Fitting a minibinder to a nucleoside 2-deoxyribosyltransferase

How does a small protein grip a surface where oily side chains, charges and bare backbone lie side by side? This site on a nucleoside 2-deoxyribosyltransferase from Chloroflexota mixes all three across its helices and loops. A binder must cover the nonpolar parts without leaving polar groups stranded away from water.

Target sequence: MSRIYIAGPLFNTHERWYLERIAEALEGAGHTTFLPHRDAGLVDFTAPGAQARIFRDDIAALDACDRCVALLTGADQDSGTSAELGYMFARGVPCFGLSDDFRYLNNMIWGICGEGGRIAKDIPGLLELLRMDAGDAG

Starting binder, 88 residues: SKIIKEIKKAFEKEAEKLKDGQYMEIEEDPENENVLFVDLNGLEILIYVTRDGDEVNVNVMVDGQPDADILEVGRRLQKEIKKVVAQN

The predicted pose of the binder on its target:
Amino acid sequence: MSRIYIAGPLFNTHERWYLERIAEALEGAGHTTFLPHRDAGLVDFTAPGAQARIFRDDIAALDACDRCVALLTGADQDSGTSAELGYMFARGVPCFGLSDDFRYLNNMIWGICGEGGRIAKDIPGLLELLRMDAGDAG
Amino acid sequence: SKIIKEIKKAFEKEAEKLKDGQYMEIEEDPENENVLFVDLNGLEILIYVTRDGDEVNVNVMVDGQPDADILEVGRRLQKEIKKVVAQN
Repeated sequence: MSRIYIAGPLFNTHERWYLERIAEALEGAGHTTFLPHRDAGLVDFTAPGAQARIFRDDIAALDACDRCVALLTGADQDSGTSAELGYMFARGVPCFGLSDDFRYLNNMIWGICGEGGRIAKDIPGLLELLRMDAGDAG
Repeated sequence: SKIIKEIKKAFEKEAEKLKDGQYMEIEEDPENENVLFVDLNGLEILIYVTRDGDEVNVNVMVDGQPDADILEVGRRLQKEIKKVVAQN
């Protein structure tokens, strides 16, 4: 039973495209995923209490997942993605990262992602890390 | 997609009603025809349309802390989204 929360910056076109490709690959490998911009539903952001409700819905989605995969592009990691990784790490959830350049990766994020051992450079590498993690549990 | 283009047209009409000093930037996603991105005075709005058979679903993500004036514009945008979805 592997339900994967996909964390990453949603307001940038190239990263959003890559997040969608990640979701496709994970589901093709037999996992289920939560991808926020695909799965969050229609929110009335103008209603009283909307901010708090959005936060609580985000936490509920994170709580429903038993793994986290984060897109860690760029020299400055996305603050929302970083917060979600910290939350999932504190829950004891295995966290995986996808990054094409480790040189500028924040040390806390590196540590959360298995002290670098759960960070892949591309989607095939990510799938292999997930396969190895599931097989070790078996 | 047709729905994204209809939403975009509705939002462009709402942008014509903005007060001086307000702005709304509306962009289609060149990599995903089912996505519309809107920057309303710093409030970021991401609209994602999905289909499940004949059923159309619209997801809306927001980031930002709008003031009362921007919330009023947001209310008009929310109504336009609902109108377009109901027509499709």

Every structure and every change in binding here is computed, and none is measured. Each round alters the parent, the best binder so far, and is judged against it. Substituted residues belong to the binder, and the residues they touch belong to the target.

Problem 1. Met61, on the binder's fourth strand, rests against the target's Pro36 and His37, while Asp63, in a loop, touches Phe11. What verdict describes the predicted effect of Met61Gln with Asp63Asn?

Solution. Improvement, and this variant becomes the parent. Gln61 keeps both contacts, reaches Leu10 and hydrogen bonds to the Pro36 backbone. Asn63 stays on Phe11, and binder Val58 gains a backbone hydrogen bond with target Leu42. The added bonds may help, as may removing a charge beside an aromatic ring, but neither substitution can be credited alone.

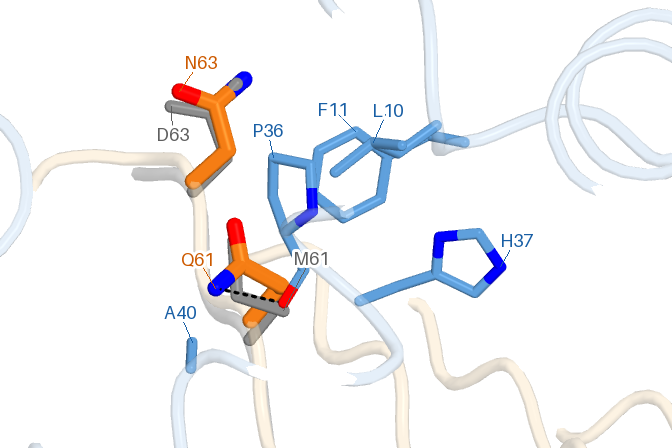
Met61Gln and Asp63Asn near Leu10, Phe11, Pro36 and His37, with old side chains gray, new ones orange and target residues blue. Dashes in these pictures mark polar contacts in a single prediction; the text follows the consensus of the predictions, so the two can differ.

Problem 2. In a binder loop, Asp29 forms a salt bridge with the target's Arg16, and Glu31 lies against Trp17. If we introduce Asp29Leu and Glu31Ile, should we expect improvement?

Solution. No, expect a steep decline, with no reliable docked arrangement. Leucine cannot pair with arginine, so the lost salt bridge is a plausible cause.

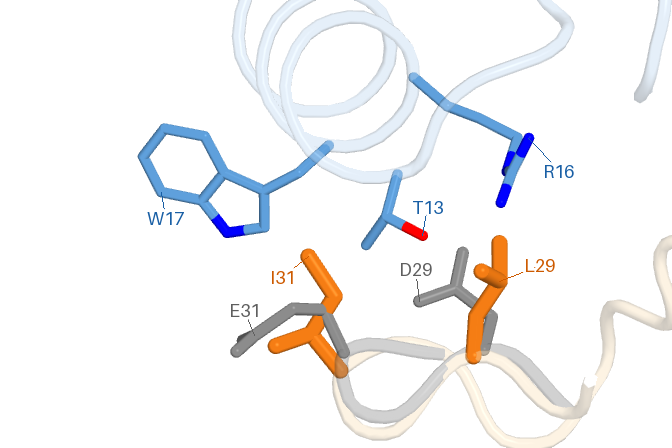
Asp29Leu and Glu31Ile laid onto the parent's pose, beside target Thr13, Arg16 and Trp17.

Problem 3. Glu44, on the third strand, touches the target's Phe11. Is predicted binding stronger or weaker with Glu44Lys?

Solution. Neither; about equal, so the parent stays. Lysine touches the same ring, suggesting that the contact uses the carbon stem both side chains share, whatever the charge.

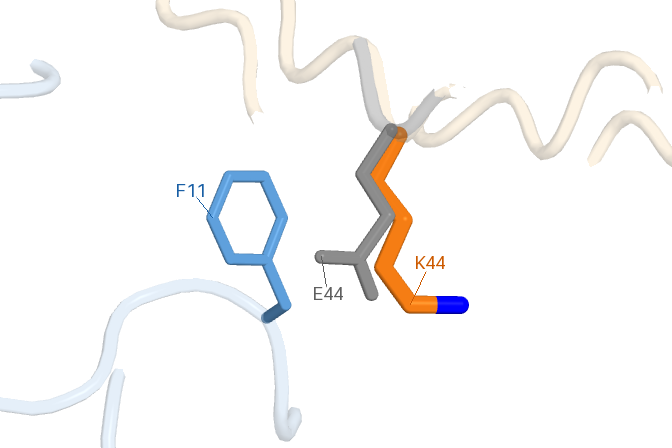
Glu44Lys beside target Phe11.

Problem 4. Asp29 pairs with the target's Arg16, and Tyr48, on the third strand, leans on His37 and Arg38. Is Asp29Tyr with Tyr48Trp a neutral change in the model?

Solution. No, it is severely detrimental, and the binder's placement becomes uncertain. Again the salt bridge is forfeited, though the larger tryptophan could also crowd its neighbours.

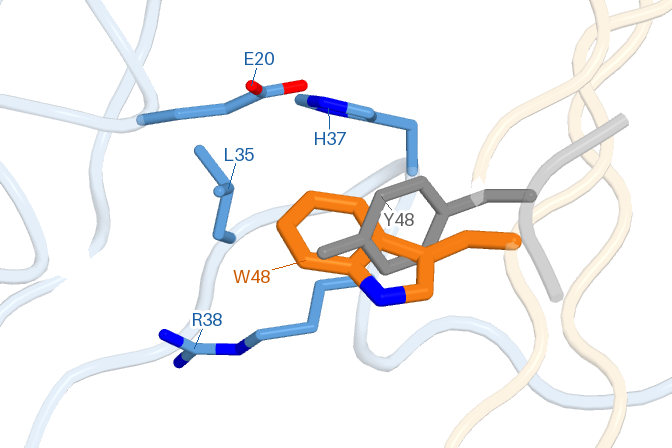
Tyr48Trp near target Glu20, His37 and Arg38.

Problem 5. Asn59, on the fourth strand, hydrogen bonds to the backbone of the target's Arg38 and Gly41. Gly74, in the second helix, grazes Phe45 and Thr46. Is Asn59Gln with Gly74Phe worth pursuing?

Solution. No, it is predicted to bind far worse, and no convincing complex emerges. Glutamine's extra carbon may misplace the amide, or phenylalanine may not fit where glycine sat.

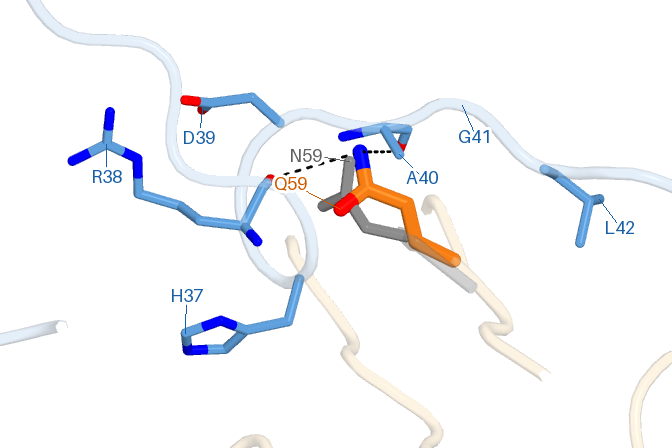
Asn59Gln beside the target stretch from His37 to Leu42.

Problem 6. Leu46, on the third strand, nestles among the target's Leu10, Phe11, Arg16 and His37. Does Leu46Glu tighten or loosen the modelled binding?

Solution. It loosens it greatly, by the look of it, leaving no trustworthy pose. Although Arg16 offers a positive charge, burying a carboxylate among these largely nonpolar surfaces probably costs too much.

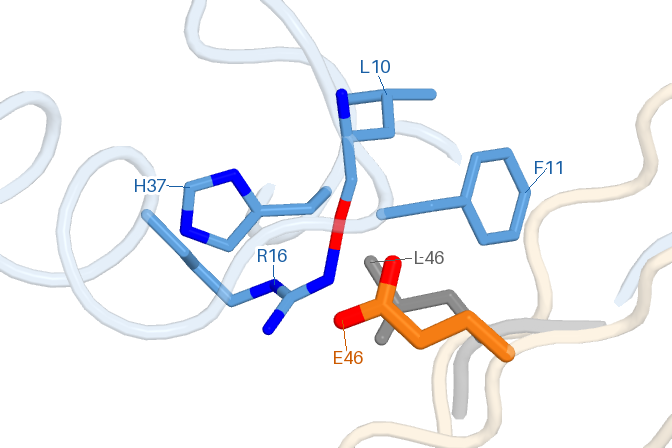
Leu46Glu among target Leu10, Phe11, Arg16 and His37.

Problem 7. Asn32, in a loop, hydrogen bonds to the target's Glu20. What is the predicted consequence of Asn32Tyr?

Solution. Decline. Tyrosine spreads over Trp17, Glu20 and Arg21 and hydrogen bonds to Arg21, while further contacts appear elsewhere. These gains do not explain the result; perhaps the lost bond to Glu20 is worth more.

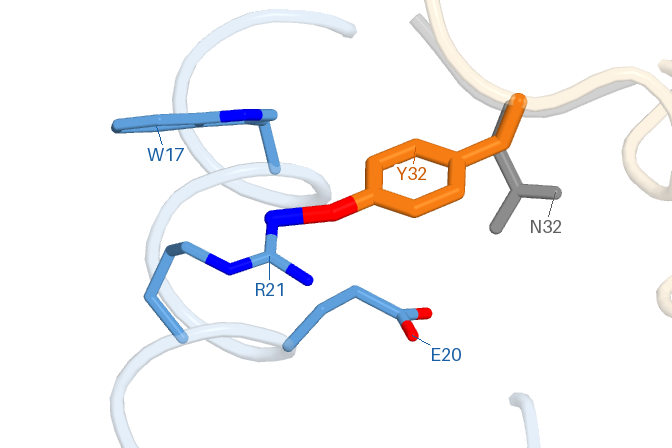
Asn32Tyr beside target Trp17, Glu20 and Arg21.

Problem 8. In the second helix, Gln78 hydrogen bonds to the target's Val43 backbone and touches Asp44 and Phe45, while Lys82 only brushes Asp44. Should we expect Gln78Met with Lys82Tyr to improve the binder?

Solution. Yes, a large improvement is expected, and both carry forward. Met78 stays against Asp44 and Phe45, and Tyr82 settles on Leu42. Nonpolar cover for this target loop seems to outweigh losing Gln78's hydrogen bond, along with binder Gln61's bond to Pro36 and binder Val60's contact with Phe45.

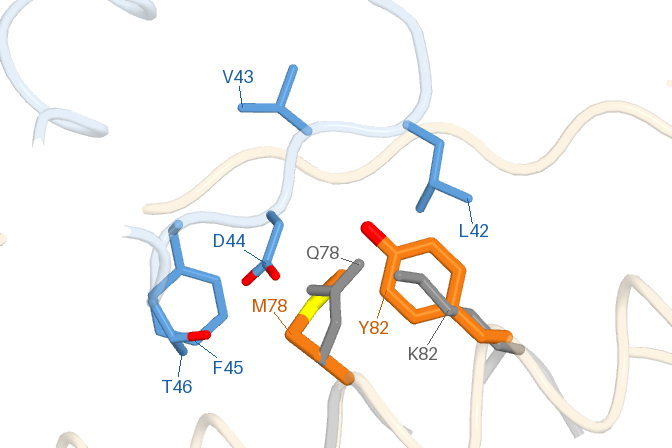
Gln78Met and Lys82Tyr along the target loop from Leu42 to Thr46.

Problem 9. Gln65, in a loop, touches and hydrogen bonds to the target's Gln51. Which word fits the predicted binding of Gln65Pro, stronger or weaker?

Solution. Stronger, making this the parent. Proline touches Gln51 without the hydrogen bond. Binder Val60 regains Phe45, while binder Val58 loses its backbone bond to Leu42. Proline may stiffen the loop in a useful shape, something contacts alone cannot show.

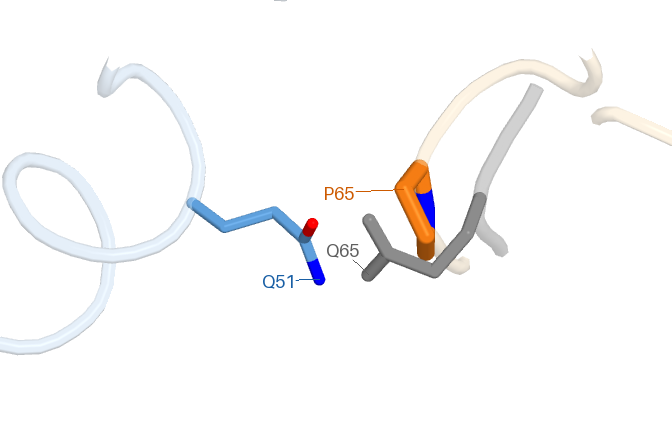
Gln65Pro beside target Gln51.

Problem 10. Val35, on the second strand, rests on the target's Arg16, and Arg75, in the second helix, on Thr46. Is Val35Arg with Arg75Asn predicted to be neutral?

Solution. No, it is strongly detrimental. Arg35 makes a salt bridge with Glu20 and Asn75 hydrogen bonds to Thr46, but Arg35 also sits close to the positive Arg16, and binder Phe37 leaves Phe11. Repulsion and lost packing may outweigh the new bonds.

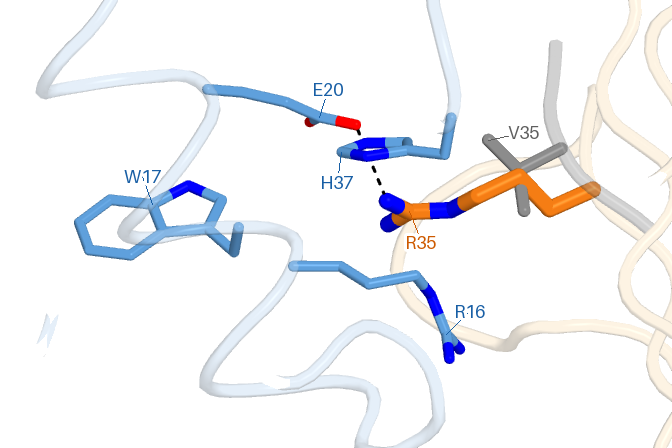
Val35Arg near target Arg16, Trp17, Glu20 and His37.

Problem 11. Gln61 touches the target's Leu10, Pro36 and His37, while Val85, in the second helix, just reaches Leu42. Is Gln61Met with Val85Leu worth pursuing?

Solution. Not for binding, which is predicted to be about unchanged. Met61 adds Phe11 to those contacts, and Leu85 remains peripheral. The parent's glutamine has already lost its hydrogen bond, so methionine may serve equally well.

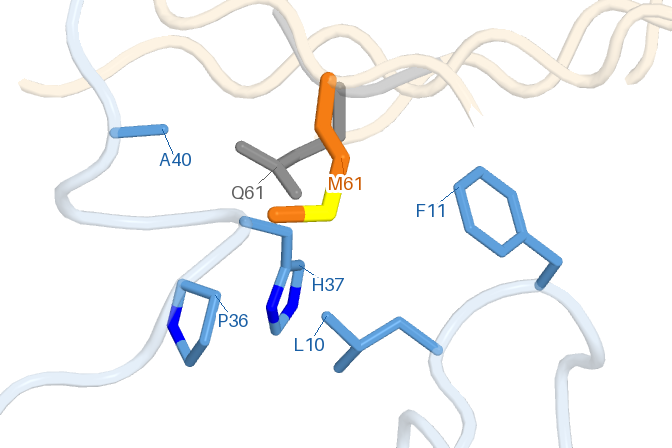
Gln61Met near target Leu10, Phe11, Pro36 and His37.

Problem 12. In the second helix, Leu71 lies against the target's Thr46 and Ile81 against Leu42. With Leu71Glu and Ile81Gln, is computed binding tightened or loosened?

Solution. Much loosened, it seems, and the model finds no dependable placement. Both substitutions make nonpolar side chains polar, which could weaken the interface or the helix's own packing.

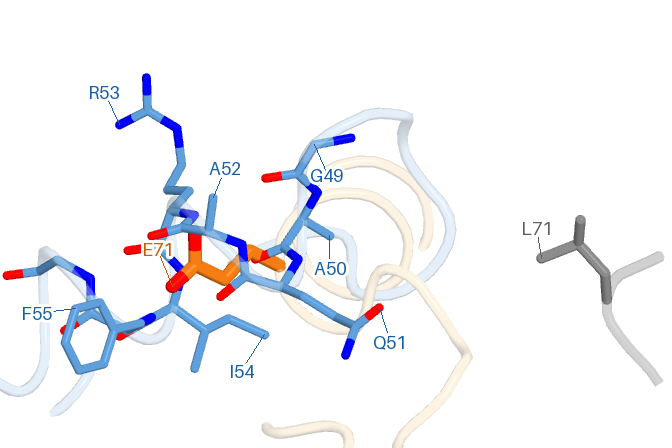
Leu71Glu laid onto the parent's pose, near the target stretch from Gly49 to Arg56.

Problem 13. Leu46 sits among the target's Leu10, Phe11, Arg16 and His37, and Tyr48 covers His37 and Arg38. What word sums up the predicted effect of Leu46Phe with Tyr48Lys?

Solution. Decline, and a large one. Phe46 misses Leu10, and Lys48 only skims Glu20 and His37. Binder residues Glu31, Asn32 and Val35 lose contacts too, despite new backbone hydrogen bonds from the fourth strand. The pair may unseat the binder from the target helix bearing Arg16.

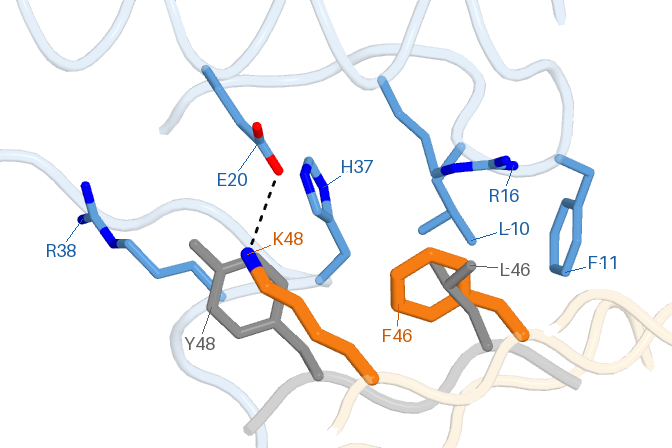
Leu46Phe and Tyr48Lys near target Leu10, Phe11, Arg16, Glu20, His37 and Arg38.

Problem 14. Glu31 touches the target's Trp17, and Gln61 touches Leu10, Pro36 and His37. If we introduce Glu31Phe and Gln61Val, should we expect improvement?

Solution. Yes, improvement is expected, and this becomes the parent. Phe31 spans Thr13, His14 and Trp17, while Val61 meets Phe11 and His37. Binder Val58 recovers its backbone bond to Leu42, though binder Val35 and Val60 lose contact with Arg16 and Leu42, respectively. An aromatic ring plausibly suits the patch around Trp17, and valine favors strands, so either could contribute.

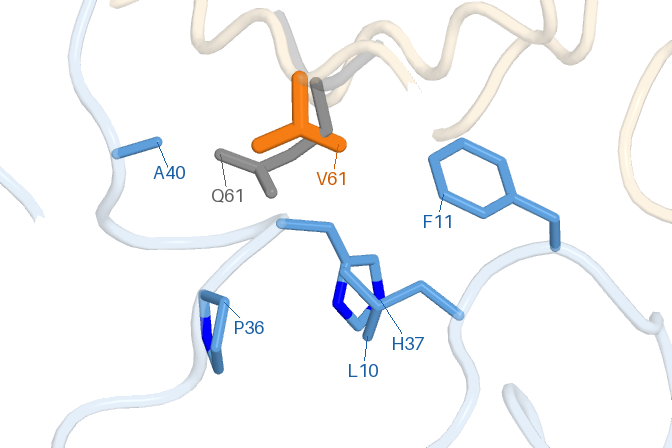
Gln61Val near target Leu10, Phe11, Pro36 and His37.

Problem 15. Val85 still makes only a glancing contact with the target's Leu42. Is predicted binding stronger or weaker with Val85Leu alone?

Solution. Neither; about equal, and valine stays. Leucine hardly reaches Leu42 either, so this position probably lies too far out to matter much.

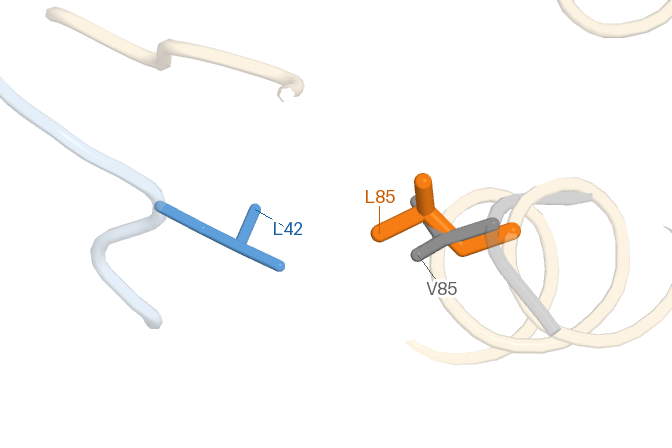
Val85Leu near target Leu42.

Problem 16. Pro30, in a loop, rests on the target's Thr13. Is Pro30Met neutral for predicted binding?

Solution. Yes, neutral, so proline stays. Methionine only grazes Thr13, binder Asn59 picks up Asp39, and binder Phe37 loses Phe11. These shifts may roughly cancel.

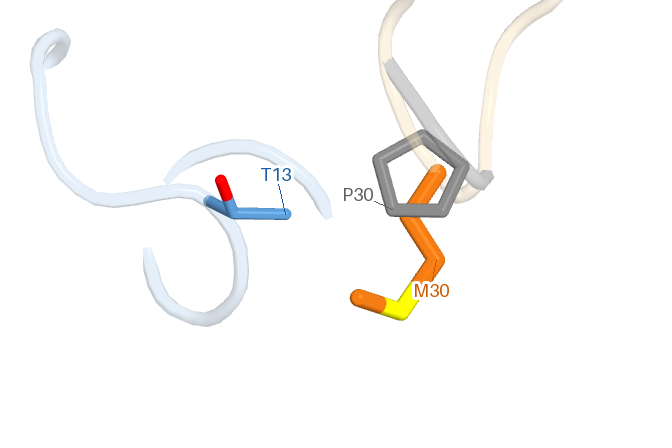
Pro30Met beside target Thr13.

The best design is the one from round 14, carrying Glu31Phe, Met61Val, Asp63Asn, Gln65Pro, Gln78Met and Lys82Tyr relative to the start. It is predicted to bind far better than the starting binder, with a confidently modelled interface.

Final binder: SKIIKEIKKAFEKEAEKLKDGQYMEIEEDPFNENVLFVDLNGLEILIYVTRDGDEVNVNVVVNGPPDADILEVGRRLMKEIYKVVAQN

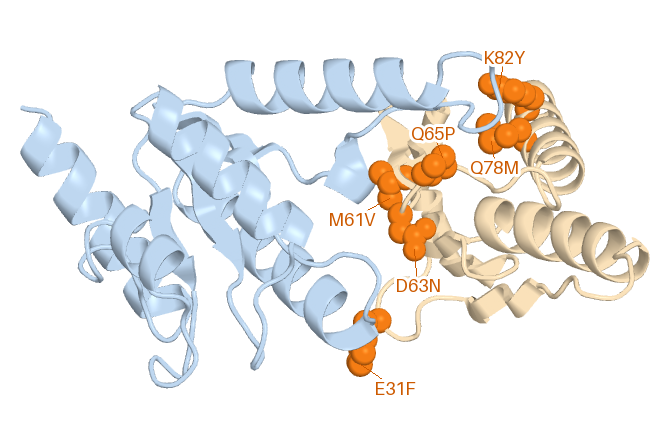
The whole final complex, with the target pale blue, the binder pale orange and side chains that differ from the start as orange spheres.

What does this target want? The predictions favor nonpolar cover on three patches. Binder Leu46, with Phe37 and Val61, covers the region around target Phe11. Binder Met78 and Tyr82, with Leu43, Ile45, Val60 and Val62, cover the target loop bearing Leu42 and Phe45. Binder Phe31 lies over target Trp17. Around these, the favored designs keep short polar side chains with definite partners: binder Asp29 for target Arg16, Asn32 for Glu20, and Asn59 for the Arg38 and Gly41 backbone. They also keep Tyr48 against target His37 and Arg38, and proline at binder position 65. Binder positions 30, 44 and 85 tolerate the alternatives tried.

The predictions disfavor an acid at binder position 46 and tyrosine at 32. Paired substitutions warn, less conclusively, against removing Asp29, replacing Tyr48, lengthening Asn59, adding bulk at 46 or 74, making 71 and 81 polar, or placing a positive charge beside the target's Arg16.